# Fitting a nanobody to a MIP18 family-like protein

This site asks a binder to cover exposed hydrophobic side chains while accommodating the acids, bases and backbone groups scattered among them. The target is a MIP18 family-like domain-containing protein from Companilactobacillus, and the binder is a 124-residue nanobody. Every structure and binding effect here is computed, not measured.

Target sequence: MDDKIMIIKNHLSEVIDPDMELDIINLGLIYDIELNQDICNIKMTMPTRSCQFGESITQNVIKAVEKIDFVSKCNLEMVWTPVWTKERMSKIARMTLGV

Starting nanobody: QVQLVESGGGLVQAGGSLKVSCAASGRTFSNLIMAWFRQAPGKEREFVSGIGRRGSAGYADSVKGRFTISRDNTKNTVSLQMDSLKPEDTAVYYCAAVDPVLRSFGSSDDDIYWGQGTQVTVSS

Predicted complex (target, then binder):
């Protein structure tokens, strides 16, 4: 189970936020990953509700996860609690971006 | 896990140039955020430069315009070109990486992988 979650995270790390040019994992946008047999349920957020790349990022998440051979379906839930702040980013990502 | 090995350190005169490199092994390099830190005698380890997986780079104010970070995903290396070196740049330079697969959700905690360091000495 942990190995499958690591594989899912690795595929998710290929999804890049075009504004910040960092992967969504290092940005702290993924709140939860649950694998239920072959169904992957993901909870994620965006820095704001009106982020202009939100639709493309969510489509890229689904595509990245559904490429995985043990996943037949990715269900994506947008969540807004807890509110995202830059404190959720990796420390190296913050230093690189100057935030 | 991820192993980081620095090289290229040495002695150089002020105003000179030096390139340090870091080879990464053990994981897919292209997924890592890579960075250089340095530690001078009696000082805390400080951020020097970082580079995202697609090449977006950031620099500490003290090195902007003089240092250039780059990565080569085919050779699994990250490099720091250091120009216009000053004696205050003397430090052990450490390669660092964050692997997004190992990050805890909802936490600011990072598992940072560190290399052993390479000494850079700038004489006046």
């Amino acid at each position: 189970m942990d190995d499958k979650i690591m594989i899912i995270k690795n595929h998710l790390s290929e999804v890049i936020d075009p504004d910040m040019e960092l992967d969504i994992i290092n940005l702290g946008l993924i709140y939860d990953i649950e694998l239920n047999q072959d169904i992957c349920n993901i909870k994620m957020t965006m820095p704001t509700r009106s982020c202009q790349f939100g639709e493309s990022i969510t489509q890229n998440v689904i595509k990245a996860v559904e490429k995985i051979d043990f996943v037949s379906k990715c269900n994506l839930e947008m969540v807004w609690t807890p509110v995202w702040t830059k404190e959720r980013m990796s420390k190296i990502a913050r230093m690189t971006l100057g935030v | 896990q991820v192993q980081l090995v620095e090289s290229g350190g040495g002695l150089v005169q002020a105003g000179g140039s030096l390139k340090v490199s870091c080879a990464a092994s053990g994981r897919t390099f292209s997924n890592l955020i890579m960075a250089w830190f340095r530690q001078a005698p009696g000082k805390e380890r400080e951020f020097v430069s970082g580079i995202g997986r697609r090449g977006s780079a950031g620099y500490a104010d003290s090195v902007k315009g003089r240092f250039t970070i780059s990565r080569d995903n085919t050779k699994n290396t990250v490099s720091l070109q250091m120009d216009s070196l000053k004696p205050e740049d003397t430090a052990v330079y450490y390669c660092a990486a964050v692997d997004p697969v190992l990050r805890s959700f909802g936490s600011s905690d990072d598992d940072i992988y560190w290399g052993q360091g390479t000494q850079v000495t700038v004489s006046s």

Numbering is sequential along each chain, not by an antibody scheme. Each candidate is compared with the parent, the best design up to that point.

## CDR2 and the tip of CDR3

With S56K and F105G, predicted association improves greatly. In CDR2, S56 only grazes the target, whereas lysine lies against target E21, L22 and L97 and forms a salt bridge with E21. In CDR3, glycine gives up phenylalanine's contacts with target K9 and I30 through I33. The lysine is therefore the likelier source of the gain. This candidate becomes the parent.

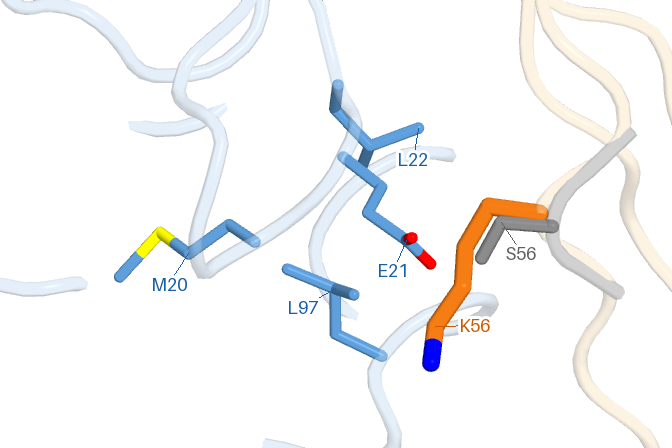
S56K beside target E21, L22 and L97, with the old side chain gray, the new one orange and target residues blue. Dashes in these pictures mark polar contacts in a single prediction; the text counts only contacts that most of the models share.

If the binder takes on K56T and G105F, engagement will likely be badly impaired. F105 recovers its contacts, but threonine offers only a hydrogen bond to target E21, suggesting that position 56 needs more reach.

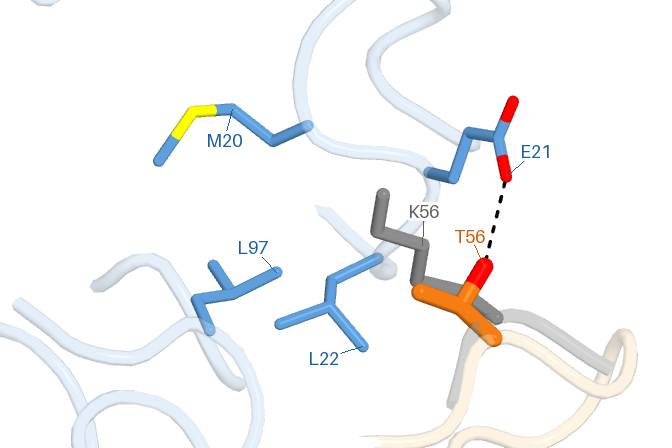
K56T near target E21, L22 and L97.

The predicted outcome of K56Y with P100G is a large loss. The complex cannot be modelled reliably, so the new contacts are unknown. The mutations remove both the lysine and a rigid CDR3 proline resting against target S13 and I25.

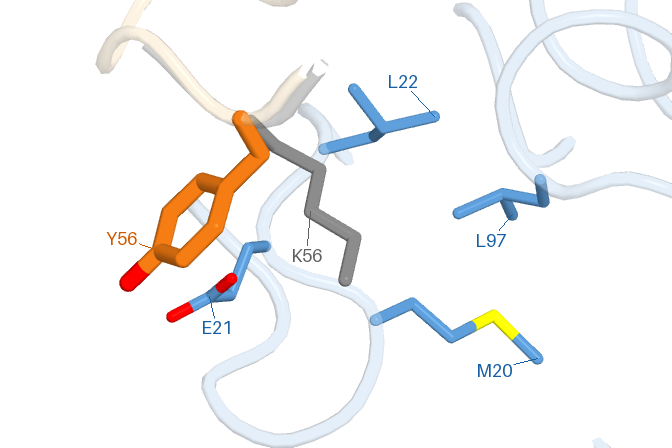
K56Y, laid onto the parent's pose, near target E21, L22 and L97.

With R54L and A57T in CDR2, association seems to deteriorate sharply. Leucine meets target I16 as arginine does, and position 57 still only brushes target T96. The contacts leave this drop unexplained.

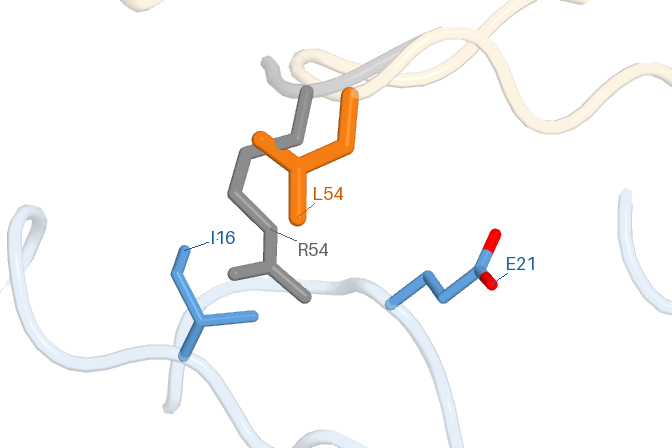
R54L beside target I16 and E21.

## Around target residues 87 to 92

If CDR3 takes on V98Y and R103H, engagement will likely be much weaker. Tyrosine keeps valine's contact with target I92 and adds S90. Histidine, however, loses arginine's hydrogen bonds to the target backbone at K9, I25 and R88, along with its contacts with I25, N26 and S90. Vacating that spot plausibly contributes.

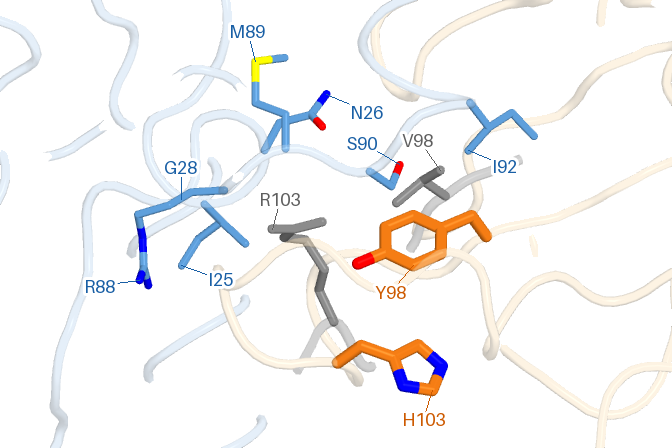
R103H and V98Y among target I25, N26, R88, S90 and I92.

The computed outcome of R27L in CDR1 with D109E in CDR3 is a large loss. Glutamate preserves aspartate's salt bridge to target K91, and leucine loses only a marginal touch on target M6. Neither change clearly accounts for it.

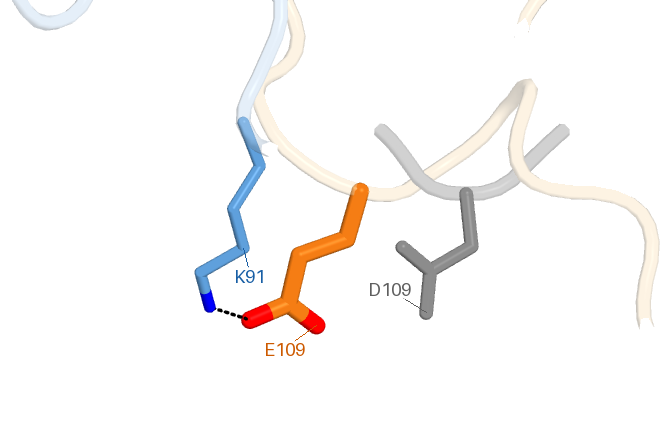
D109E beside target K91.

With G50Q and S107K, predicted association deteriorates greatly, and no dependable binding arrangement emerges. In the parent, G50 of CDR2 sits near target T96, and S107 of CDR3 hydrogen-bonds to the backbone of target E87. Larger side chains may not fit at one or both positions.

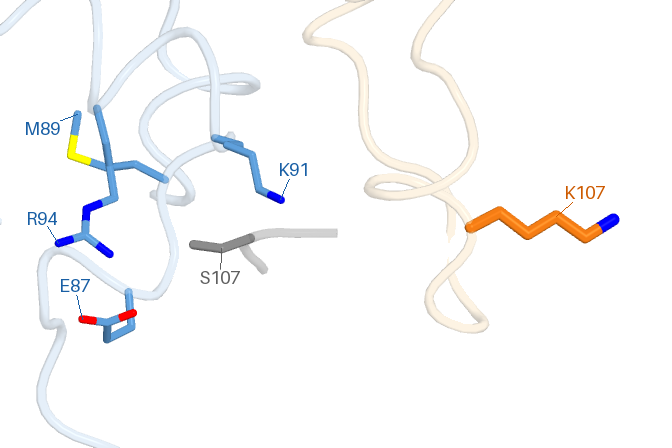
S107K, laid onto the parent's pose, near target E87, K91 and R94.

## The target's first helix and neighbouring surface

If CDR3 takes on L102F and G105F, engagement will likely be enhanced. F102 settles against target M6, which leucine hardly reaches. F105 again covers target K9, I30, Y31 and I33, and the binder's V101 regains a backbone hydrogen bond to K9. Both rings probably bury nonpolar surface, though their shares cannot be separated. This is the new parent, with K56 retained.

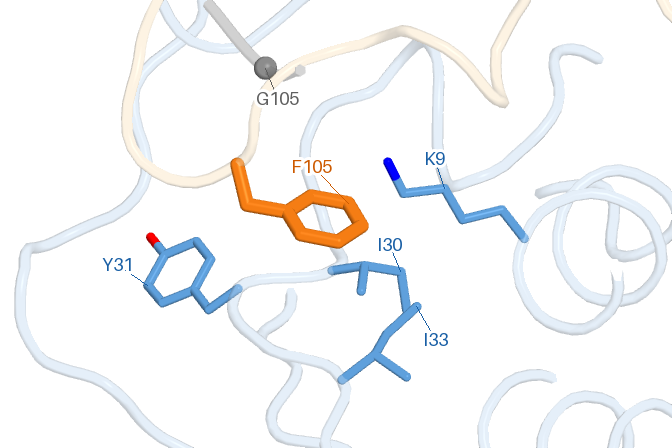
G105F beside target K9, I30, Y31 and I33.

## The surface between target I25 and T96

The predicted outcome of I33V in CDR1 with G58S in CDR2 is a large loss, with no trustworthy model of the complex. The parent's I33 spans target L22, N26, I92 and A93, while G58 lies near T96. Valine could underfill the first spot, or serine could crowd the second.

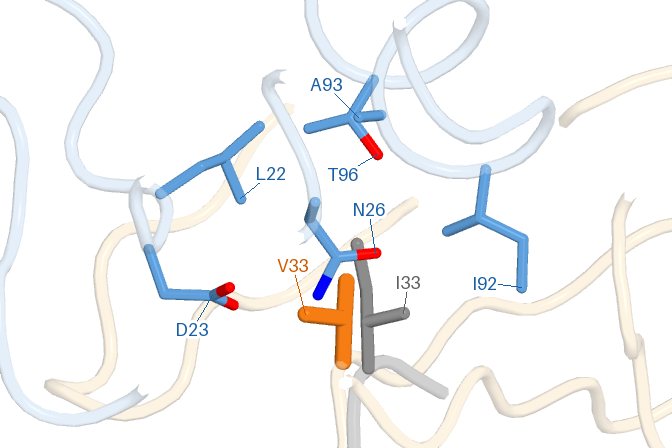
I33V near target L22, N26, I92 and A93.

With R103K and G106F, predicted association seems to hold. Lysine keeps the hydrogen bonds to target K9 and R88 and the contacts with I25 and S90, but drops the bond to I25's backbone. F106 adds contact with target Y31 and R88 where glycine has almost none. With no net gain, the parent stays.

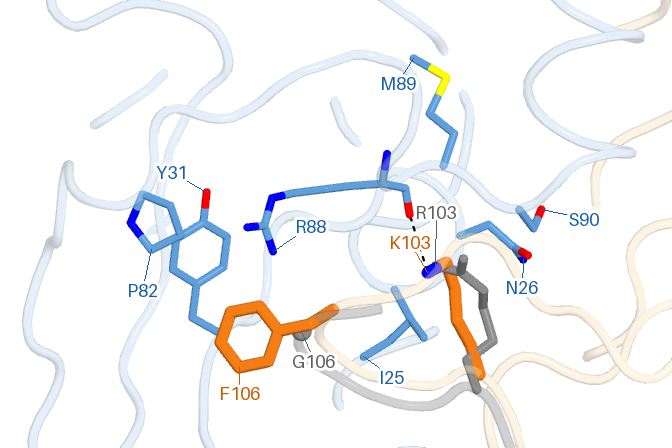
R103K and G106F among target I25, Y31, R88 and S90.

If the binder takes on I51D and P100D, engagement will likely be severely impaired. Position 51 in CDR2 remains barely involved with the target. D100 trades proline's contacts with target S13 and I25 for N26 and puts a negative charge near target D23. Repulsion and lost loop rigidity are both plausible causes.

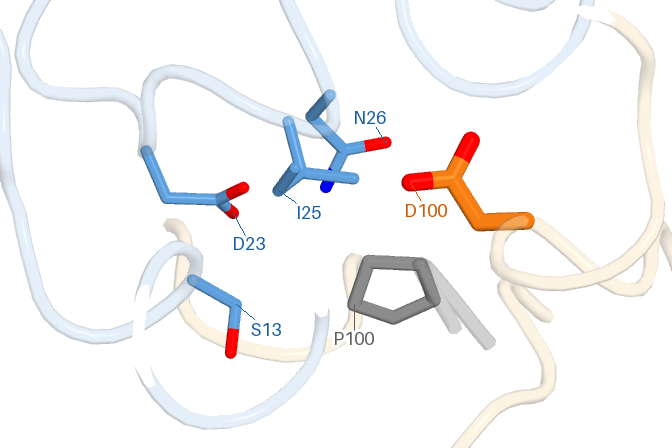
P100D near target S13, D23, I25 and N26.

The computed outcome of R53K with R103L is an improvement. In CDR2, K53 keeps arginine's hydrogen bonds to target S13 but leaves E14 and I16. L103 retains the backbone bond to target K9 and nestles against I25, N26 and S90, without arginine's bonds to I25 and R88. Nonpolar filling apparently suffices here, though either mutation could supply the gain. K56 also loses its salt bridge to target E21, so that pairing looks dispensable. Both mutations carry forward into the new parent.

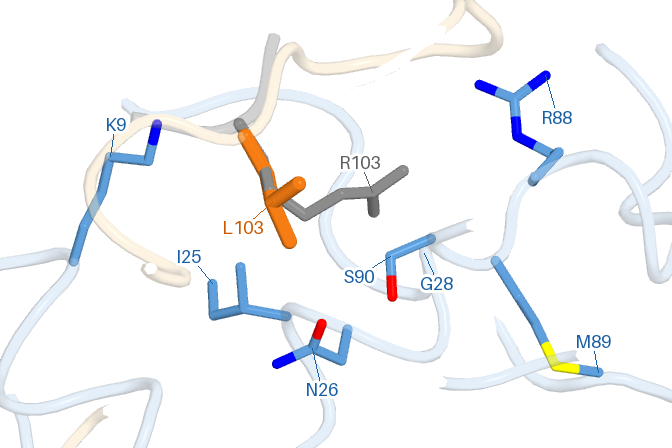
R103L among target K9, I25, N26 and S90.

## The patches at target L22, M6 and S90

With K56N and F102V, predicted association deteriorates sharply. Asparagine hydrogen-bonds to the backbone of target E21 but no longer reaches L22, and valine loses phenylalanine's contact with target M6. Shortening either side chain may uncover hydrophobic surface.

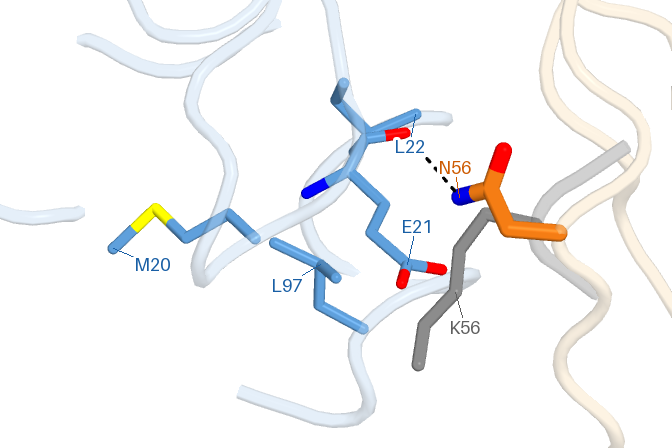
K56N near target E21 and L22.

If the binder takes on F102Y and D109E, engagement will likely be preserved. Tyrosine covers target M6 much as phenylalanine does. D109 has no lasting target contact in this parent, and glutamate only skims K91. The parent is kept.

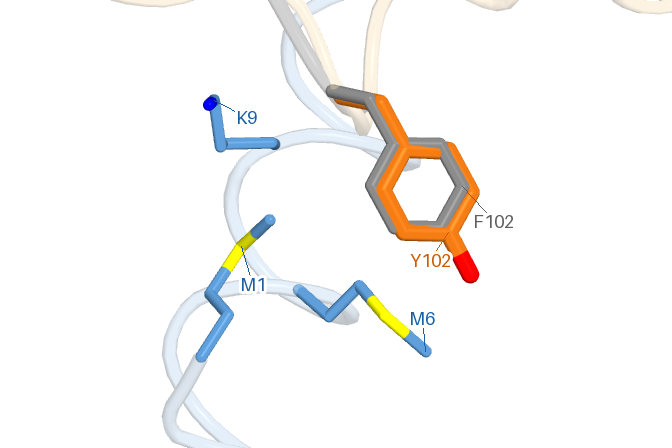
F102Y beside target M1, M6 and K9.

The predicted outcome of K56M with L103F is essentially no change. Methionine keeps contact with target E21 and L22 and adds T96 and L97, suggesting that reach matters more than charge. F103 adds target M89 to leucine's contacts, while the binder's D110 loses its hold on target S90 and K91. Neither mutation is adopted.

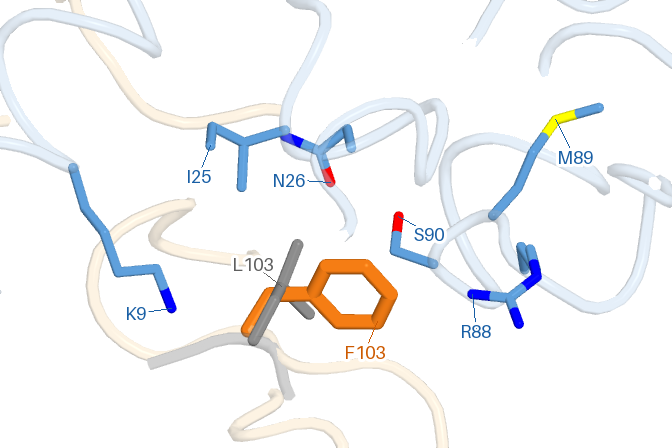
L103F among target I25, N26, M89 and S90.

With G58A and L103Y, predicted association deteriorates greatly. Alanine presses on target T96, which glycine only approaches. Tyrosine gives up target N26 but hydrogen-bonds to the target backbone at R88, M89 and S90. Elsewhere, binder F37 loses target I92 and K56 loses L22. The added bulk may shift the binder, though neither mutation is isolated.

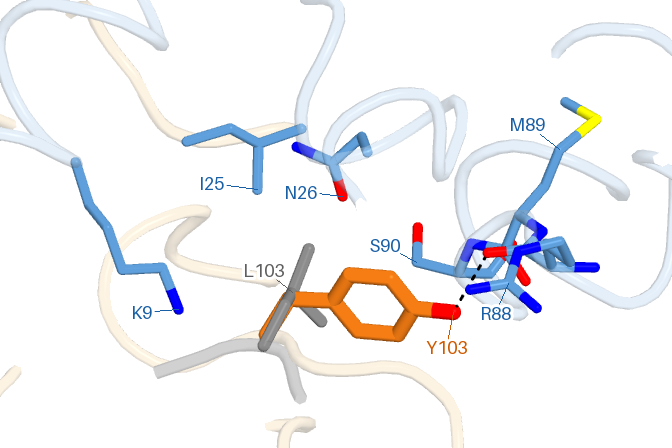
L103Y among target I25, R88, M89 and S90.

## What this target wants

The best design overall carries R53K, S56K, L102F and R103L, with the original F105 restored. It has a confidently modelled interface and is predicted to bind far better than the start.

Final nanobody: QVQLVESGGGLVQAGGSLKVSCAASGRTFSNLIMAWFRQAPGKEREFVSGIGKRGKAGYADSVKGRFTISRDNTKNTVSLQMDSLKPEDTAVYYCAAVDPVFLSFGSSDDDIYWGQGTQVTVSS

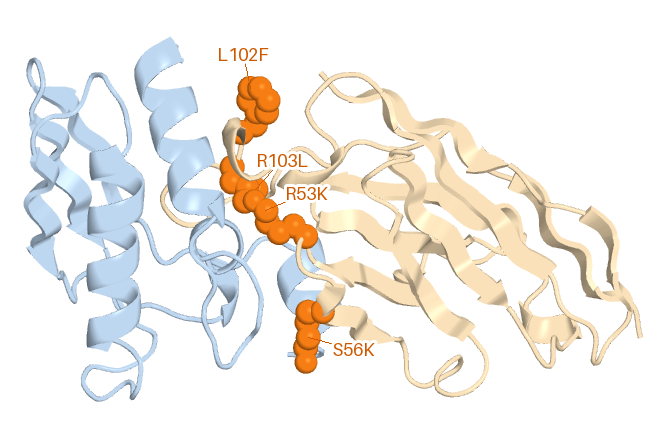
The whole final complex, with the target pale blue, the binder pale orange and side chains that differ from the start as orange spheres.

The predictions favor keeping the nonpolar cluster of binder I33, A35, F37, F47, V98 and I112 around target I92, A93 and M95. In CDR3, they favor P100 against target S13 and I25, V101 on the first helix, an aromatic ring at 102 over M6, and F105 beside K9 and Y31. Leucine at 103 fills the space by target I25, N26 and S90, and phenylalanine also appears tolerated. In CDR2, they favor K53 bonding to target S13 and a long, flexible lysine or methionine at 56 that reaches L22.

They disfavor short polar residues at 56, an acid at 100 near target D23, histidine or tyrosine at 103, a smaller residue at 33, and larger ones at G50 or G58. Because the mutations come in pairs, each of these position-level preferences remains an inference.